# Mutational analysis of an antibody Fv against a Caloramator ACT domain-containing protein

The target was an ACT domain-containing protein from Caloramator: MSKTLNVSLIPSIDPFIRIVSVLRKKGFDIESVDFKEIDSQKGSLKIKINENMNLGLYEAMLQVKKVVGVYEIKISEEEC

The starting Fv had heavy (HC) and light (LC) chains, each numbered sequentially: VH: EVKLEESGGGLVQPGGSMKLSCAASGFNFSDYDMDWVRQSPEKGLEWVAEIQEEFFDYAIHYAESVKGRFTVSRDDSKSSVYLQMNSLRAEDTGIYYCSGIGNKYWGQGTLVTVSA VL: QVVLTQSPGIMSASPGEKVTITCSASSSVIFMYWFQQKPGTSPKLWIYSTSNLASGVPARFRGSGSGTSYSLTISRMEAEDAATYYCQQSFIYPWTFGGGTKLEIK

This is the structural model for those sequences.
């Protein structure tokens, strides 16, 4: 079952790279990553992860919220 | 098994200083943020400070009530986190807990009493 | 700072009774966390990410809510559930706790 973090961030590669790096370092099972520039001041990053007993959306959110350039995180549960 | 063990509490006069220590084991300490949380009858649970792990450049955050007086630090080689408390006030009295991994694990606490 | 207001401050429940404890936030948060504490012990993580039970927590516990309104529910009160329950947010610095709800068994 996969779940999605919807991240609002500055439209820069730096926070995007840091997010993916920390999730990889911590061993998250990342299914897909979709980064878009919305406008010159806003980016959108969608990260779909496959949860397990120890690594889920909560643990991922804890890492992502610490990245400089991230200013909003929303969670969606669109798939089983 | 994850274990957090605080030490260094005791009685201190207002204006005094005290350093708390927390020894951690049972997990890869360097991969996790560490927090101090205190508890008193008057204020309940109150978050005090956080020091983040190396990936986030050991970023530090303080509660406003302790900013400028308390200093949090960590030594990853000793799996330990510390809280240096200066200019102590009566309102700083309480049980101080070391907490890790998003407050999933807590030590047993160490009592700090600030009294004339 | 996000102020968390718990209600009620103190309550009693008979065995088998349904219990609901509420936590209201002064501004929107993404998740709510709940801790159980018994006298002489440190707090224990009880419910994380609003609705997930921590390891070893009985299935009679349930968490729910979104935005500024969150709750912890016990479907059938048992004597061992008597404790103080705290809500917490750790999304916006400074991290804040609710004032606690002391739950007593009748």
């Amino acid at each position: 079952m996969s779940k999605t973090l919807n991240v609002s961030l500055i439209p820069s590669i730096d926070p995007f790279i840091r997010i993916v790096s920390v999730l990889r370092k911590k061993g998250f099972d990342i299914e897909s990553v979709d980064f878009k520039e919305i406008d010159s001041q806003k980016g959108s990053l969608k990260i779909k992860i496959n949860e397990n007993m120890n690594l889920g959306l909560y643990e991922a959110m804890l890492q992502v919220k610490k990245v400089v350039g991230v200013y909003e995180i929303k969670i969606s549960e669109e798939e089983c | 098994e994850v274990k957090l063990e605080e030490s260094g509490g005791g009685l201190v006069q207002p204006g005094g200083s005290m350093k708390l220590s927390c020894a951690a084991s049972g997990f890869n300490f360097s991969d996790y943020d560490m927090d101090w949380v205190r508890q008193s009858p008057e204020k309940g649970l109150e978050w005090v400070a956080e020091i983040q792990e190396e990936f986030f450049d050991y970023a530090i955050h303080y509660a406003e009530s302790v900013k400028g007086r308390f200093t949090v630090s960590r030594d990853d080689s000793k799996s330990s986190v510390y809280l240096q408390m200066n200019s102590l006030r009566a309102e700083d009295t309480g049980i101080y807990y070391c907490s890790g991994i998003g407050n999933k694990y807590w030590g047993q606490g160490t009592l700090v009493t600030v009294s004339a | 700072q996000v102020v968390l207001t718990q209600s009620p401050g103190i309550m009693s429940a008979s065995p088998g009774e349904k219990v609901t404890i509420t936590c209201s936030a002064s501004s929107s948060v993404i998740f709510m966390y709940w801790f159980q504490q018994k006298p002489g012990t440190s707090p224990k993580l009880w419910i994380y990410s609003t609705s997930n039970l921590a390891s070893g927590v009985p299935a009679r516990f349930r968490g729910s809510g979104s935005g500024t309104s969150y709750s912890l529910t016990i479907s059938r009160m048992e004597a061992e559930d008597a404790a103080t329950y705290y809500c917490q947010q750790s999304f916006i610095y400074p991290w804040t706790f609710g004032g606690g709800t002391k739950l007593e068994i009748k």

All structures and effects on binding were predicted computationally rather than measured.

## The heavy-chain loops and CDR-L1

The first trial introduced HC Gly102Leu in CDR-H3, where the glycine backbone hydrogen-bonded to target Tyr58. Predicted binding was essentially unchanged, and the starting design remained the running best. The leucine met target Leu62 in a shifted pose, while LC Phe31 replaced LC Tyr48 against target Tyr58. Gains and losses apparently balanced.

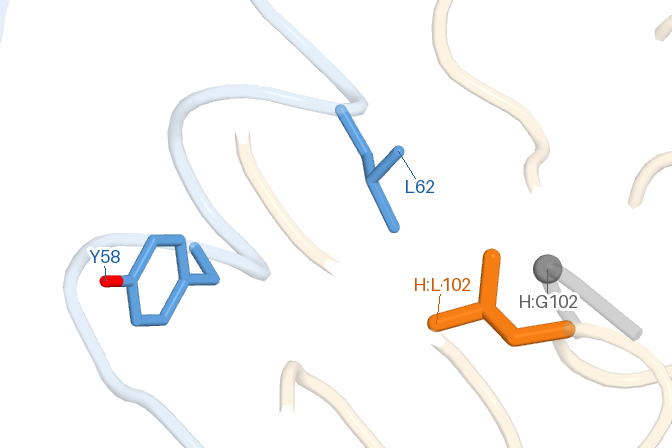
HC Gly102Leu is shown with target Tyr58 and Leu62, with the old residue in gray, the new in orange and target residues in blue. Only one of the repeated predictions is pictured each time, with dashes for its possible hydrogen bonds; some don't hold up in repeat predictions, and the text doesn't count them.

The second trial combined HC Asp31Phe/Gly102Ala with LC Phe31Tyr. The original HC residues made backbone hydrogen bonds to target Lys26 and Tyr58, respectively, and LC Phe31 lay against target Met61. The combination was predicted to be strongly deleterious and was discarded. The complex could not be modelled reliably, so contacts offered no explanation, and no single mutation could be blamed.

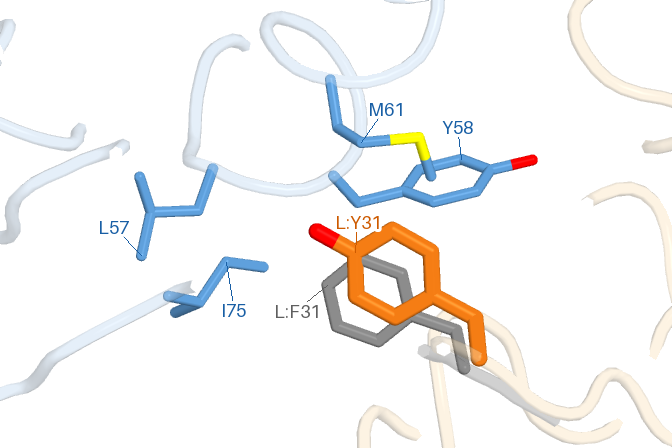
LC Phe31Tyr is overlaid on the earlier pose with target Leu57, Tyr58, Met61 and Ile75.

HC Phe56Leu altered a CDR-H2 residue whose ring rested against target Val22, Lys66 and Val67. Predicted binding was greatly reduced, and the phenylalanine was retained. No dependable pose emerged. Leucine is also hydrophobic, but probably lacked the reach and flat surface to span the two valines and the lysine's aliphatic stem.

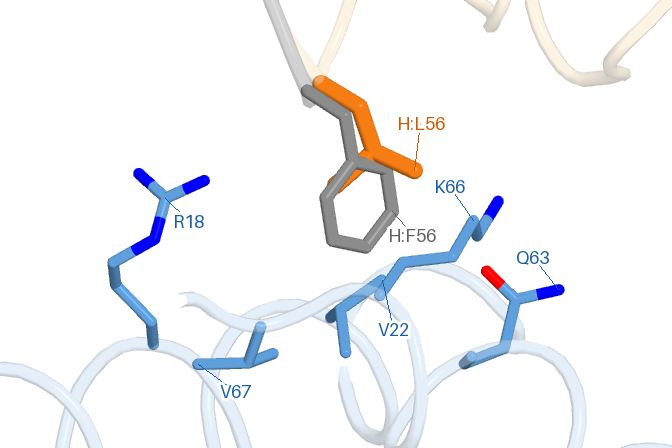
HC Phe56Leu is overlaid on the earlier pose with target Arg18, Val22, Gln63, Lys66 and Val67.

The next trial paired HC Phe56Leu with LC Ile30Leu, at a CDR-L1 position that grazed target Ile73. This pair was predicted to weaken binding severely and was dropped. The Fv's placement was again uncertain, suggesting that rearranging a peripheral side chain could not compensate for the missing ring.

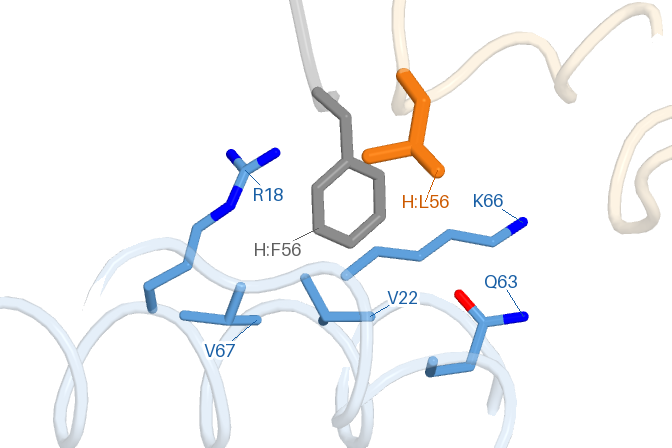
HC Phe56Leu is shown among target Arg18, Val22, Gln63, Lys66 and Val67.

HC Tyr32Glu replaced a CDR-H1 tyrosine in marginal contact with target Lys26. The mutation was predicted to be beneficial, and the variant became the running best. The glutamate itself still hardly reached that lysine, but the pose shifted. LC Ile30 met target Tyr58 and Met61, and LC Phe31 also reached Tyr58, which lost its contacts with HC Gly102 and LC Tyr48. HC Asp33 lost its packing against target Lys66. Either this rearrangement or longer-range attraction to the target's lysines may have supplied the benefit.

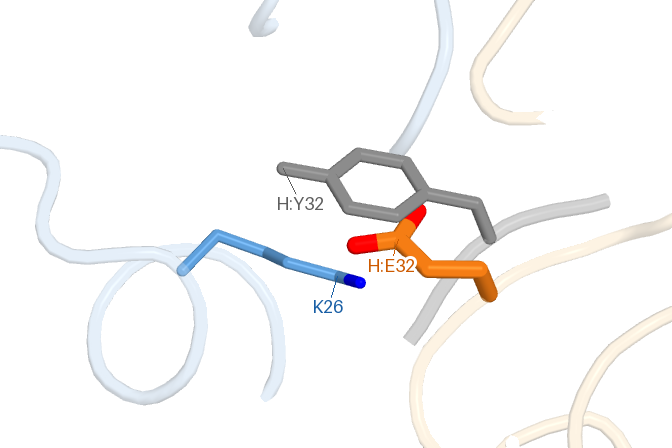
HC Tyr32Glu is shown beside target Lys26.

## CDR-H2 and the light-chain surface

HC Glu53Asp was then combined with LC Ile30Ser/Tyr48Asn. In the running best, HC Glu53 formed salt bridges with target Lys25 and Lys26, and LC Ile30 contacted target Tyr58 and Met61. The framework residue LC Tyr48 lay against target Glu59 and hydrogen-bonded to the backbone of target Met53. Predicted binding was improved, and all three mutations were carried forward.

In the altered pose, HC Asp53 bridged target Lys26 and Lys66, and HC Asp33 regained its packing against the latter. The smaller LC Ser30 and LC Asn48 only brushed the target, while LC Asn52 reached target Tyr58. The shorter acid may have fitted better between the lysines, although its contribution was not isolated.

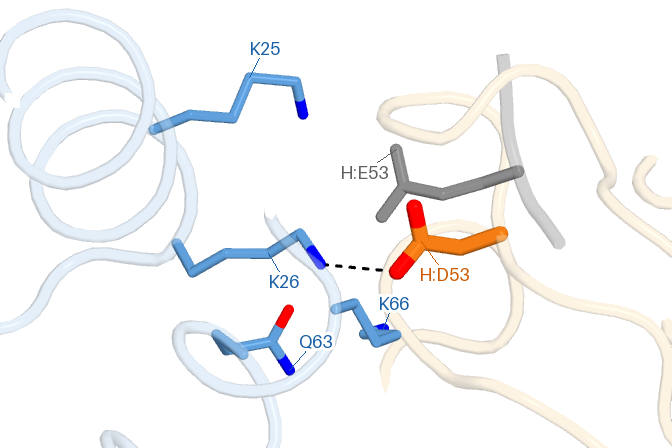
HC Glu53Asp is shown with target Lys25, Lys26, Gln63 and Lys66.

The seventh trial joined HC Gln52Trp to LC Asn48Trp/Phe91Ile. HC Gln52 had contacted target Lys66, LC Asn48 had skimmed target Tyr58, and LC Phe91 in CDR-L3 had rested on target Lys65. The set was predicted to be neutral and was not adopted. HC Trp52 preserved the lysine contact and LC Trp48 covered target Leu57, Tyr58 and Ile75, but LC Ile91 made no persistent contact. Added hydrophobic packing at one site may have offset its loss at another.

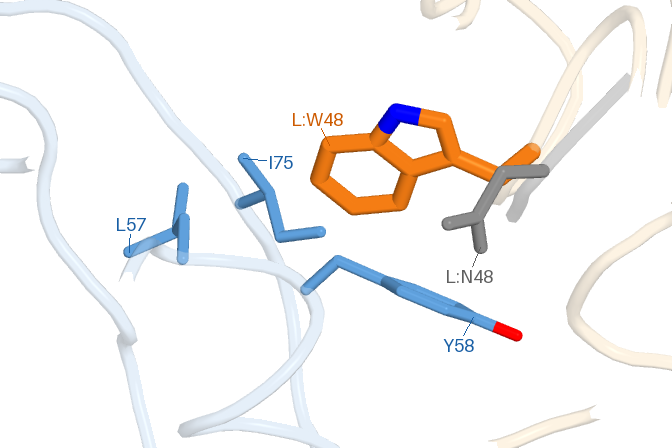
LC Asn48Trp is shown with target Leu57, Tyr58 and Ile75.

LC Phe31Tyr/Tyr33Met changed two CDR-L1 residues. The phenylalanine had lain against target Met61, Ile73 and Ile75, whereas the tyrosine only just reached target Met61 and Leu62. Predicted to strengthen binding, the pair entered the running best. LC Tyr31 stayed against target Met61 and Ile73 and added a hydrogen bond to target Lys65, while LC Met33 and LC Leu45 met target Tyr58. HC Gly102 recovered its backbone hydrogen bond to that tyrosine, and HC Lys104 formed a salt bridge with target Glu59. The new hydroxyl plausibly supplied a polar anchor, and the flexible methionine may have accommodated the target's ring better.

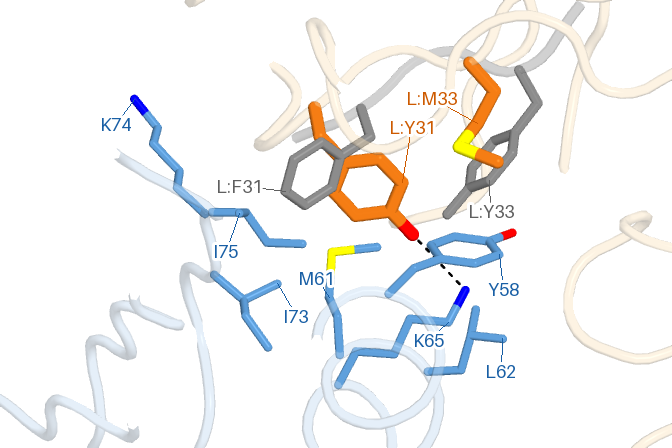
LC Phe31Tyr/Tyr33Met is shown with target Tyr58, Met61, Leu62, Lys65, Ile73, Lys74 and Ile75.

## The aspartates of CDR-H1

HC Asp33Val replaced a residue that both lay against target Lys66 and formed a salt bridge with it. Predicted binding was sharply reduced, so the aspartate stayed. The valine found no stable partner, and HC Asp53 also lost its bridge to that lysine. The two aspartates probably held the charged group together, a role that a nonpolar side chain could not fill.

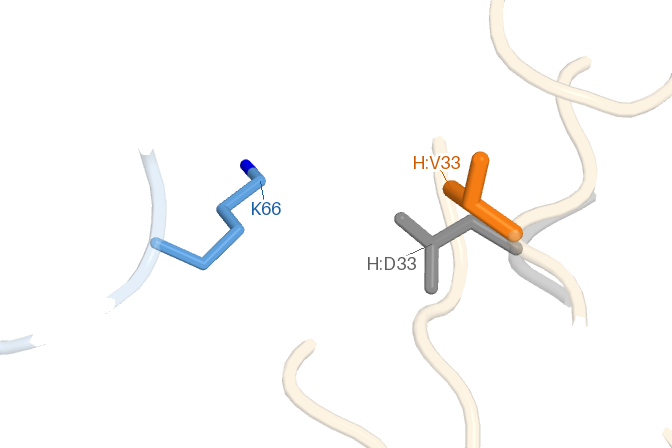
HC Asp33Val is shown beside target Lys66.

HC Asp31His altered a residue that engaged target Lys26 through packing and a backbone hydrogen bond. The predicted effect was neutral, and the running best stood. Histidine preserved both interactions, consistent with neither requiring a carboxylate. HC Phe55 lost its packing against target Arg18, Ser21 and Val22 without evident net cost.

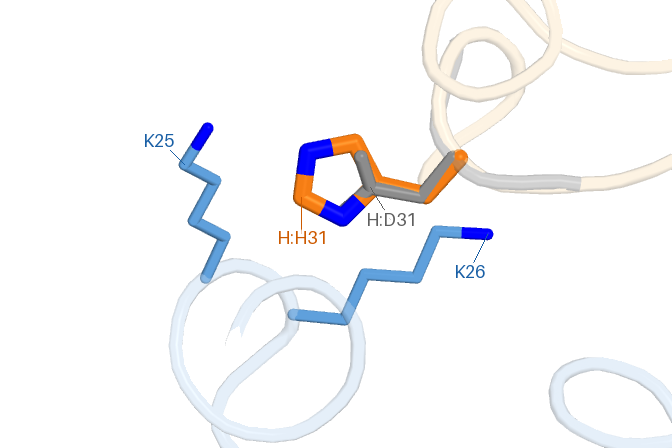
HC Asp31His is shown with target Lys25 and Lys26.

## The target's strand and neighbouring helices

LC Ser30Tyr/Phe91Val addressed the target's strand. LC Ser30 by then touched target Glu72, and LC Phe91 spanned target Lys65, Tyr71, Glu72 and Ile73. Predicted binding remained about the same, and neither mutation was kept. LC Tyr30 took over the strand contacts as LC Val91 disengaged, although LC Tyr31 lost its hydrogen bond to target Lys65. An aromatic ring from either loop could apparently cover this surface.

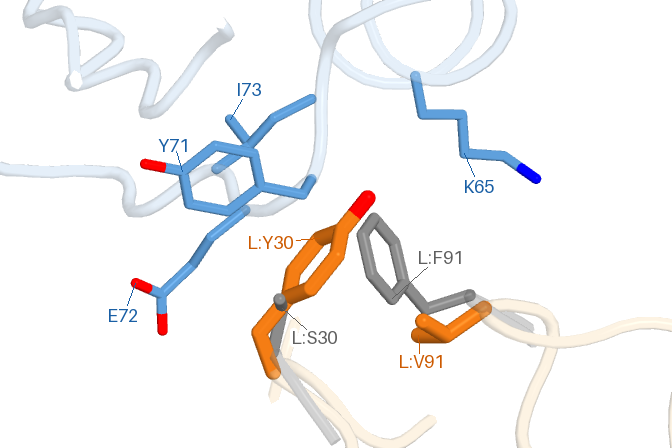
LC Ser30Tyr/Phe91Val is shown with target Lys65, Tyr71, Glu72 and Ile73.

HC Asp53Glu and LC Tyr31Phe restored two starting residues. The aspartate had bridged target Lys26 and Lys66, and the tyrosine had contacted target Met61 and Ile73 while hydrogen-bonding to target Lys65. The double reversion was predicted to be deleterious and was set aside. HC Glu53 retained only the bridge to target Lys26, and LC Phe31 only the contact with target Met61. Acid length, the hydroxyl or both may therefore have mattered.

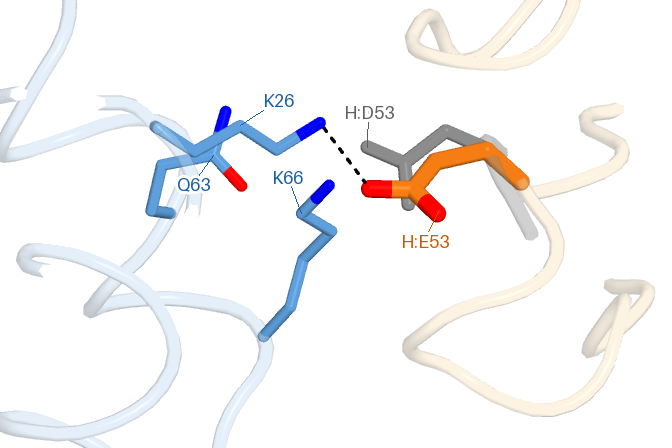
HC Asp53Glu is shown with target Lys26, Gln63 and Lys66.

HC Phe56Leu was next paired with LC Tyr31Arg, replacing one ring against target Val22, Lys66 and Val67 and another beside target Met61, Lys65 and Ile73. A large reduction in predicted binding left the running best in place. No reliable pose was obtained. Arginine may have been unfavourable near a lysine, but the HC mutation alone had already produced a similar outcome.

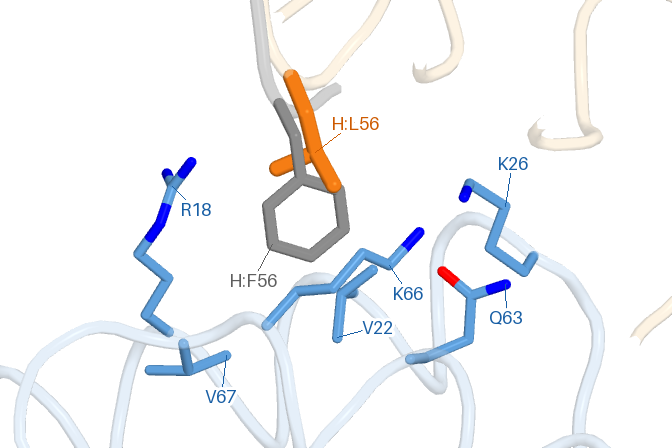
HC Phe56Leu is overlaid on the earlier pose with target Arg18, Val22, Lys26, Gln63, Lys66 and Val67.

Another trial combined HC Phe55Trp/Phe56Asp with LC Trp95Asp. HC Phe55 had lain along target Arg18, Ser21, Val22 and Lys25, with a backbone hydrogen bond to the arginine. HC Phe56 had covered target Val22, Lys66 and Val67, and LC Trp95 had grazed target Lys65. These mutations were predicted to weaken binding and were not retained. HC Trp55 lay against target Lys25 and Lys26, HC Asp56 formed a salt bridge with target Lys66, and LC Asp95 had no lasting contact. Uncovering the valines was the likely cost, perhaps softened by a charge pair that leucine could not have made.

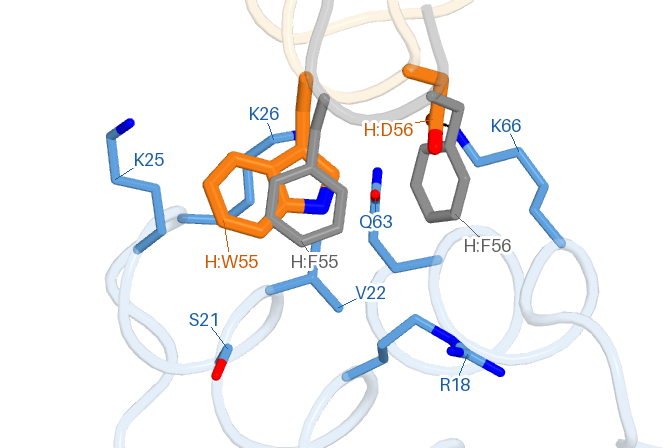
HC Phe55Trp/Phe56Asp is shown with target Arg18, Ser21, Val22, Lys25, Lys26, Gln63 and Lys66.

HC Asp53Ser with LC Ser30Val changed the acid bridging target Lys26 and Lys66 and the serine beside target Glu72. The pair was predicted to be highly deleterious and was rejected. The pose moved, HC Ser53 made no sustained contact, and LC Val30 met target Met61, while LC Tyr31 lost its hold on target Lys65 and Ile73. Loss of the salt bridges was a plausible cause, although the valine may have contributed.

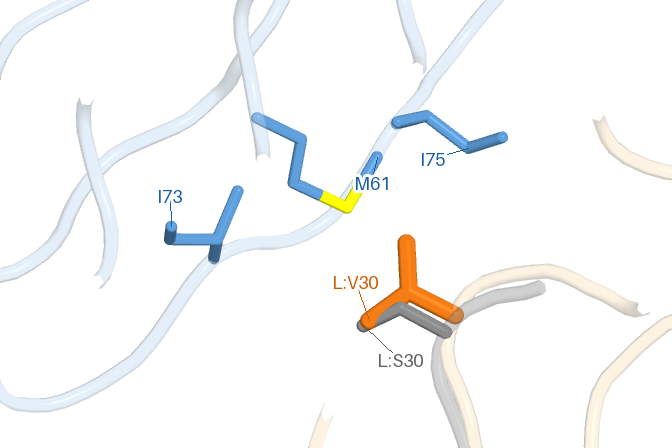
LC Ser30Val is shown with target Met61, Ile73 and Ile75, with the previous binder overlaid on the new pose.

## The interface as a whole

The best design overall came from the eighth trial and carried HC Tyr32Glu/Glu53Asp and LC Ile30Ser/Phe31Tyr/Tyr33Met/Tyr48Asn. Its predicted binding was greatly improved over the start, and its interface was modelled with confidence.

Its sequence was: VH: EVKLEESGGGLVQPGGSMKLSCAASGFNFSDEDMDWVRQSPEKGLEWVAEIQDEFFDYAIHYAESVKGRFTVSRDDSKSSVYLQMNSLRAEDTGIYYCSGIGNKYWGQGTLVTVSA VL: QVVLTQSPGIMSASPGEKVTITCSASSSVSYMMWFQQKPGTSPKLWINSTSNLASGVPARFRGSGSGTSYSLTISRMEAEDAATYYCQQSFIYPWTFGGGTKLEIK

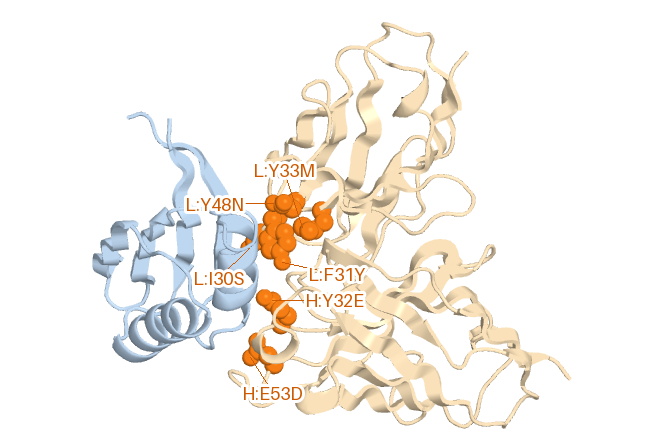
The final complex is shown with the target in pale blue, the binder in pale orange and side chains differing from the start as orange spheres.

The predictions favoured acidic side chains facing the target's lysines: HC Asp33 at target Lys66, HC Asp53 between target Lys26 and Lys66, and HC Glu32 nearby. They also favoured the ring of HC Phe56 over target Val22 and Val67. Support for LC Tyr31 beside target Met61 and Lys65, LC Met33 against target Tyr58, and small polar residues at LC positions 30 and 48 came only from combined mutations. Aromatic cover of the target's strand appeared achievable from LC position 91 or 30.

The changes to avoid, according to the predictions, were removing the charge at HC position 33 or, less certainly, 53, and replacing HC Phe56, even with leucine. Extra bulk at HC positions 52 and 102 or LC position 48 brought no net predicted gain in the variants tested.